# Designing a nanobody against a Paenibacillus YcgL domain-containing protein

The target, a YcgL domain-containing protein: MKSYSLYYFDDSEHSNWEAESKGYRNDVFVKFQDEVFRLHVYDHVRLIQDFEEEIKQYGYYQIEPNLILVQTVNEKEIIKTINNLIRTDYFQKIKPMEKEEIGTKNLIKITK

The starting nanobody, numbered sequentially along its chain: QWQLVESGGGLVQAGGSLRLSCTASGFTFSKYDMGWYRQTAGNEREWVAFIRIDSRPFYADSVKGRFTISRDNAKNTVYLQMNSLKPEDTAVYYCAAFFILRRGDREYWGQGTPVTVSS

Folding the sequences together gives this model.
Amino acid sequence: MKSYSLYYFDDSEHSNWEAESKGYRNDVFVKFQDEVFRLHVYDHVRLIQDFEEEIKQYGYYQIEPNLILVQTVNEKEIIKTINNLIRTDYFQKIKPMEKEEIGTKNLIKITK
Amino acid sequence: QWQLVESGGGLVQAGGSLRLSCTASGFTFSKYDMGWYRQTAGNEREWVAFIRIDSRPFYADSVKGRFTISRDNAKNTVYLQMNSLKPEDTAVYYCAAFFILRRGDREYWGQGTPVTVSS
């Protein structure tokens, strides 16, 4: 399996509880083959909540870039999903972050 | 005007049980995630339990196995069943409602209900 590194803005127990309970985190950064990618990770309940409110308020729902749906927004599911995304060459098909964007982030490494 | 009203707090002996209730009005209860939080004097408010709109519950490690959160959308009410209470559970308990939006969360908070667990 090709190597990668996973990062969040915050890896506290509180932050991880919030992500799982609210079904959403947008601070999933994957470093793979010298590039960094930002993912928006949702469960289906959160996606439906956002859709209903965006339709109500604006009449359309613009899906977040690099949106990935998982059963549960936790570290185990995110790692499993990234492994599968690498296997299917997903990161070759999406746009990485600009280098100046990366340098301004305070990221916490999750994987070794 | 939205409102969250907690009830069921009080004084109880260690090992005892209490059931907290929180009744909501002024917003569409079924669209809000609900939570219970607690706070002791001089400390930050801490997570206790959280329940999604699909009734999926989440618990802090300190209460897992002892507390149960549930909701009744027909009664606009969220509950916290607290069993095997310990003196460390003494706090003011707050009900909270969360309206989850991609542009940020909206939070509504109750006024709190005191719980005292005596040894």

Every structure described here, and every gain, loss or tie, is computed rather than measured.

## 1. I53Y and D105N

With I53Y in CDR2 and D105N in CDR3, predicted binding drops. One substitution adds an aromatic ring and the other removes a negative charge, but neither this candidate nor the starting design has a reliable pose, so contacts cannot explain the result. The starting design remains the template, the best design so far, on which each new candidate is built.

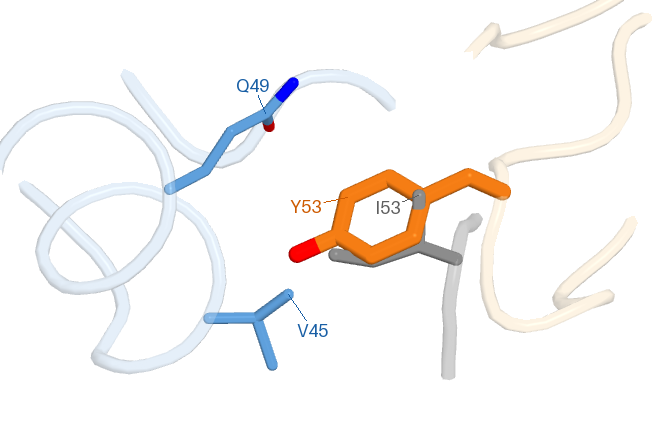
I53Y near target V45 and Q49, with the old side chain gray, the new one orange and target residues blue. Throughout, dashed lines are the polar contacts of just the one model drawn; the text follows the consensus of the predictions, so the two can differ.

## 2. S55G and Y59L

The S55G, Y59L form is predicted to grip the target more tightly. The binder now adopts a defined pose, although G55 makes no lasting contact and L59 only grazes target W17. These CDR2 substitutions may act indirectly, perhaps through glycine's backbone flexibility. Both enter the template.

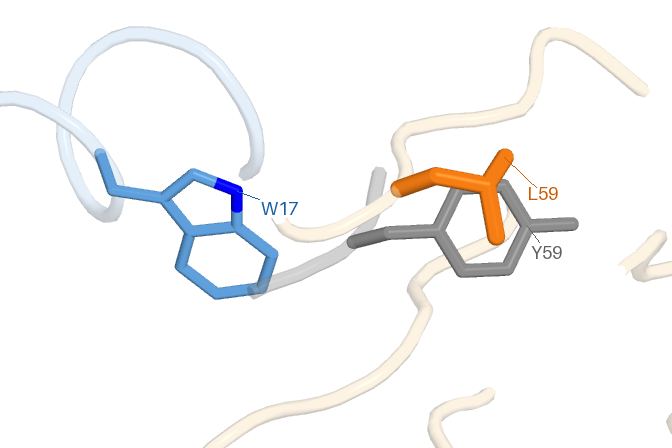
Y59L beside target W17.

## 3. R52M and F99R

The candidate carrying R52M and F99R is expected to bind far less tightly than the template. Binder R52 forms a salt bridge with target D43, hydrogen-bonds to Q49 and lies against K22 and V45, while F99 in CDR3 rests on target E53. The candidate has no dependable pose. Methionine cannot replace arginine's polar contacts, a plausible cause, though F99R may contribute. Neither is kept.

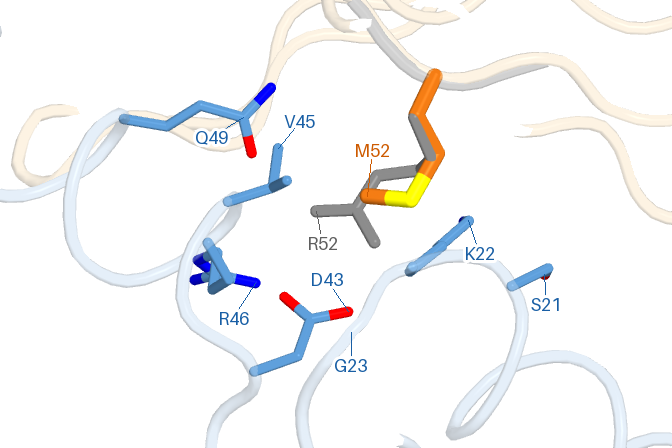
R52M laid onto the template's pose, near target K22, D43, V45 and Q49.

## 4. F58K and F99L

For F58K with F99L, computed binding moves upward. In CDR2, F58 lies against target E20 and S21, whereas K58 contacts W17 and forms a salt bridge with E20. Binder position 99 shifts from target E53 to Q49. Other contacts rearrange too: binder R52 trades its hydrogen bond with target Q49 for one to the E20 backbone. Neither substitution can be credited alone, and both carry forward.

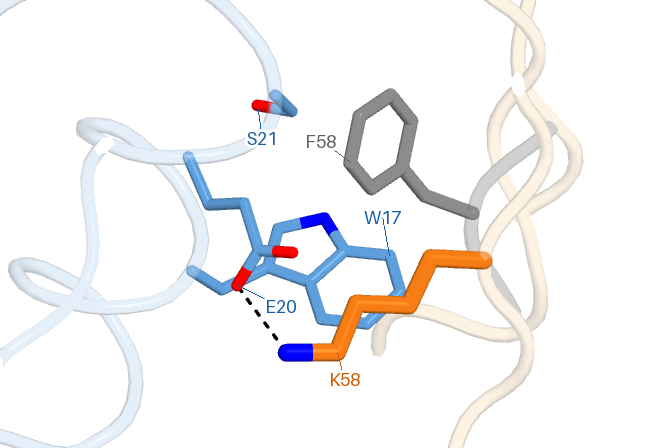
F58K with target W17, E20 and S21.

## 5. F50Y and I100M

Swap in F50Y and I100M, and the model yields a much weaker binder. In the template, F50 in CDR2 sits against target W17, E20 and S21, while I100 in CDR3 touches target K22 and Y24 and hydrogen-bonds through its backbone to R46. The candidate cannot be placed reliably. The added hydroxyl or the longer methionine may fit poorly, and both are dropped.

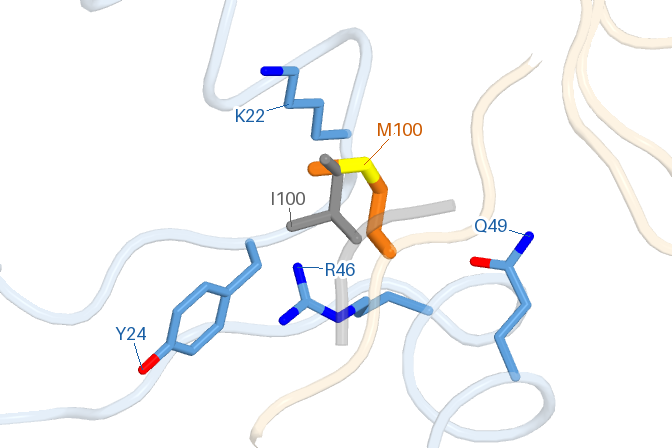
I100M among target K22, Y24, R46 and Q49.

## 6. P57T

With P57T, binding rises, according to the model. Neither residue at this CDR2 position touches the target consistently, but binder I53 gains contact with target Q49. Removing proline's backbone constraint may let the loop settle differently. T57 joins the template.

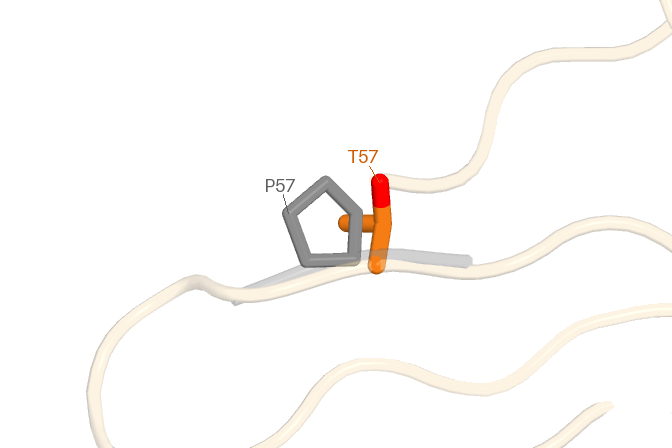
P57T, with no target residue close enough to draw.

## 7. R52K

The R52K form has a far looser predicted grip. Binder R52 pairs with target D43 and hydrogen-bonds to the backbones of E20 and S21; with lysine, the pose becomes uncertain. Since the charge is preserved, the site probably needs arginine's reach and its flat guanidinium group, which donates hydrogen bonds in several directions. R52 stays.

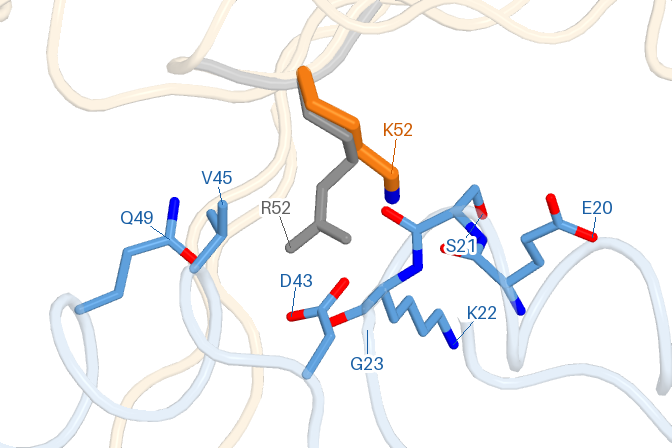
R52K laid onto the template's pose, near target E20, S21 and D43.

## 8. L59H and R103Y

The L59H, R103Y candidate is modelled as binding less tightly than the template. Histidine, like leucine, only brushes target W17. In CDR3, Y103 retains arginine's contact with target Y58 but loses the salt bridge to E54, and neighbouring binder R102 loses hydrogen bonds to target D50 and Y61. This suggests that the acidic patch prefers a positive charge, although R103Y is not tested alone. The template stands.

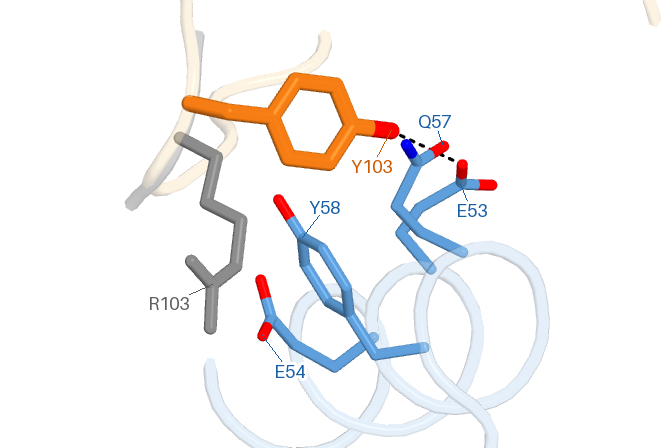
R103Y near target E54 and Y58.

## 9. R52H

For R52H, predicted binding heads sharply downward. Arginine's network with target E20, S21 and D43 gives way to an unresolved pose. Histidine is shorter and mostly neutral, so it probably cannot span those partners either. The template keeps R52.

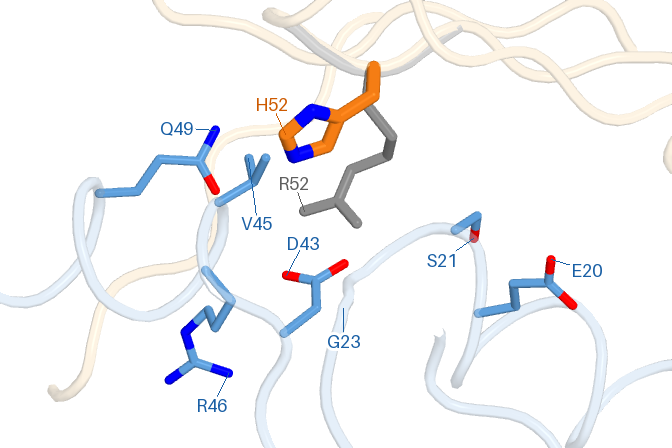
R52H laid onto the template's pose, beside target E20, S21 and D43.

## 10. R102N

Swap in R102N, and the candidate is computed to bind much like the template. In CDR3, R102 forms salt bridges with target D50 and E64 and hydrogen-bonds to Y61 and the Q62 backbone. Asparagine keeps the backbone hydrogen bond to target D50 and adds side-chain bonds to Y42, R46 and D50. One polar network apparently compensates for the other. With no gain, R102 remains.

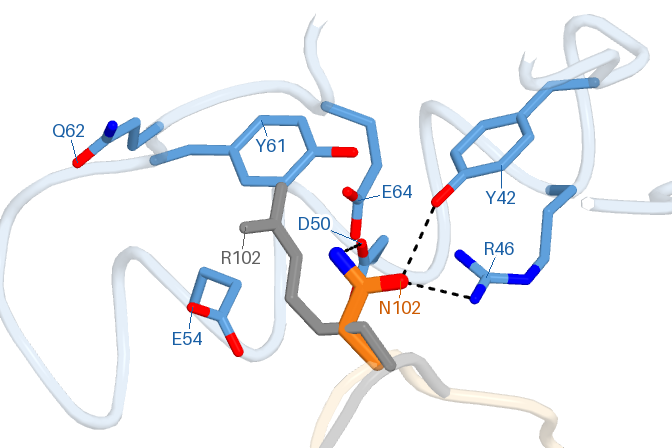
R102N among target Y42, R46, D50, Y61 and E64.

## 11. I100L and L101Y

With I100L and L101Y in CDR3, modelled binding rises. L100 keeps contact with target K22, gives up Y24 and the backbone bond to R46, and nestles against R46 and Q49. Where L101 touches target Q49 and E53, Y101 spans E53, E54 and Q57 and hydrogen-bonds to E54, so a ring with a hydroxyl seems suited to this polar surface. Salt bridges also appear from binder R102 to target E54 and from binder D105 to target R46. The pair enters the template.

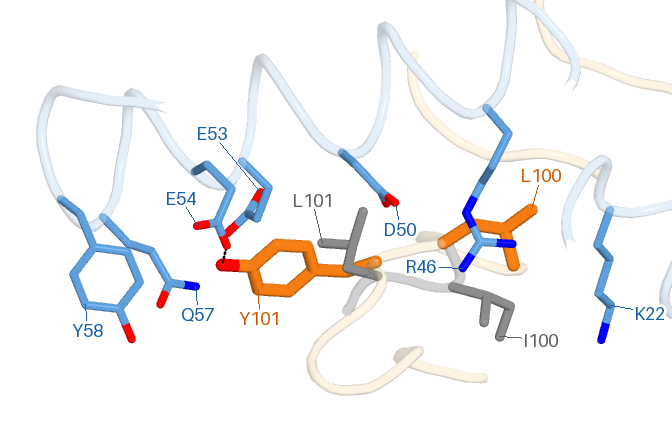
I100L and L101Y with target K22, R46, E53, E54 and Q57.

## 12. R102N on the updated template

This time, the R102N form is predicted to grip far less tightly. R102 now bridges target E54 and E64. Asparagine keeps the backbone bond to target D50 and hydrogen-bonds to E64, but loses the salt bridges without finding Y42 or R46 as it does in candidate 10. The altered loop seems to prevent that compensation, a reminder that a substitution's effect depends on its neighbours. R102 is retained.

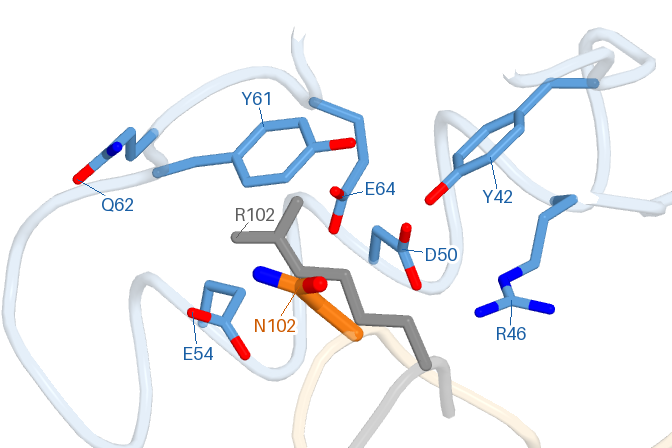
R102N near target D50, E54, Y61 and E64.

## 13. I53A and L99I

The I53A, L99I candidate is expected to bind far more weakly than the template. Binder I53 rests on target V45 and Q49, which alanine hardly reaches, while either residue at binder position 99 only skims target E53. Further away, framework W47 loses target E13 and H14, and binder D61 approaches the like-charged E13. Reduced packing may let the whole binder shift. Both substitutions are discarded.

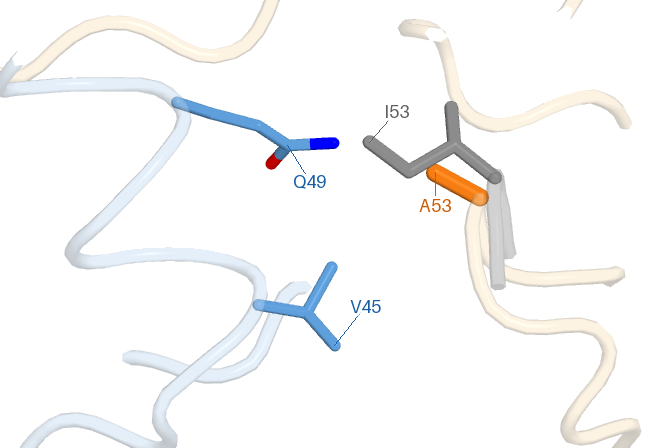
I53A beside target V45 and Q49.

## 14. I53V and L100V

For I53V with L100V, computed binding falls steeply. V53 makes only glancing contact with target V45 and Q49, and V100 keeps target K22 and R46 but loses Q49. Each side chain is just one carbon smaller, which suggests that hydrophobic reach matters at one or both positions. The template is unchanged.

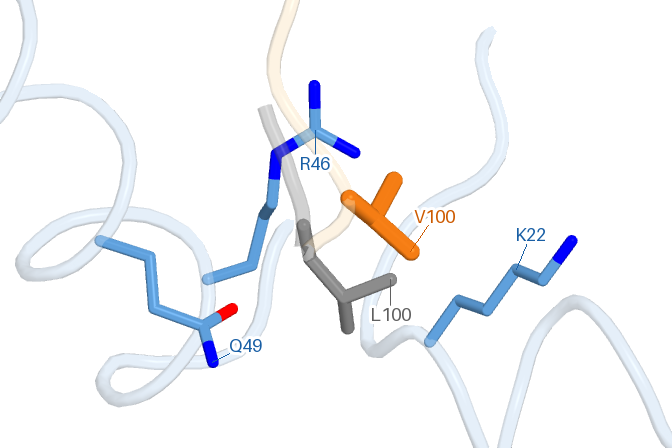
L100V with target K22, R46 and Q49.

## 15. F50R and I53W

Swap in F50R and I53W, and the prediction is a much weaker binder. In the template, F50 covers target W17, S21 and K22, and I53 meets target V45 and Q49. The candidate finds no convincing pose. Arginine may be repelled by target K22, or tryptophan may be too bulky for isoleucine's space. Neither carries forward.

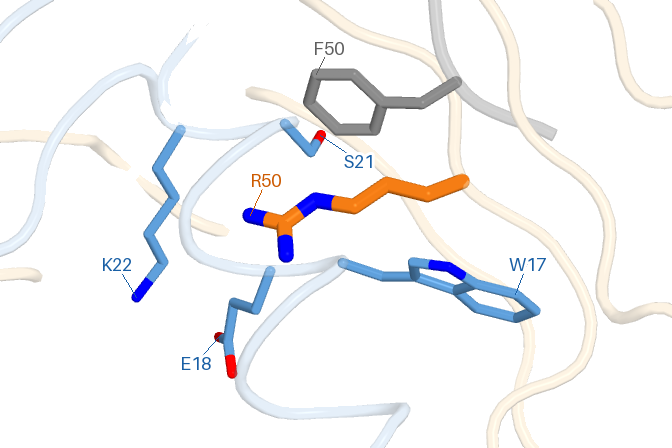
F50R near target W17, S21 and K22.

## 16. K58F

With K58F, predicted binding rises. Phenylalanine keeps lysine's contacts with target W17, E20 and S21 but gives up the E20 salt bridge. Meanwhile, binder R56 exchanges its salt bridge with target D43 for packing and a hydrogen bond at T72. An aromatic ring beside W17 may suit this template better than a charge. The gain in candidate 4 could therefore stem from F99L or depend on that earlier context. F58 is restored.

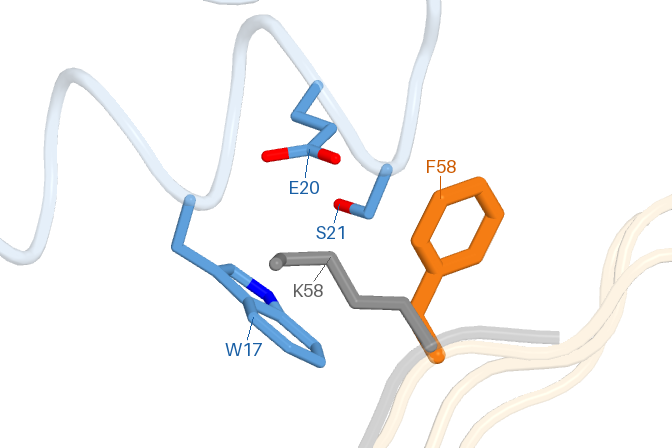
K58F with target W17, E20 and S21.

## What the predictions favor

Candidate 16 is the best overall, with a confidently modelled interface and far better predicted binding than the starting design. It carries S55G, P57T, Y59L, F99L, I100L and L101Y.

Final sequence: QWQLVESGGGLVQAGGSLRLSCTASGFTFSKYDMGWYRQTAGNEREWVAFIRIDGRTFLADSVKGRFTISRDNAKNTVYLQMNSLKPEDTAVYYCAAFLLYRRGDREYWGQGTPVTVSS

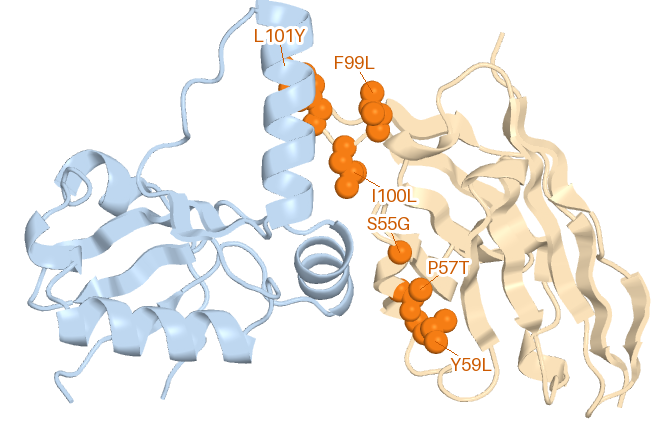
The final complex, with the target pale blue, the binder pale orange and side chains that differ from the start as orange spheres.

In CDR2, the predictions favor arginine at 52, pairing with target D43 and hydrogen-bonding to Q49 and the S21 backbone. Around it they favor isoleucine at 53, against target V45 and Q49, and phenylalanines at 50 and 58, which join framework W47 around target W17. Binder G55, T57 and L59 make little or no contact, so any benefit is probably indirect.

In CDR3, they favor leucine at 100 against target K22 and R46, tyrosine at 101 over target E53 and E54, and arginines at 102 and 103 facing the target's acidic patch of D50, E54 and E64. Binder D105 supplies a negative partner for target R46.

The predictions argue most clearly against replacing R52, even with lysine, and against asparagine at 102 once L100 and Y101 are present. Less certainly, because these substitutions come in pairs, they disfavor shrinking or enlarging I53, tyrosine or arginine at 50, valine or methionine at 100, and removing the charge at 103.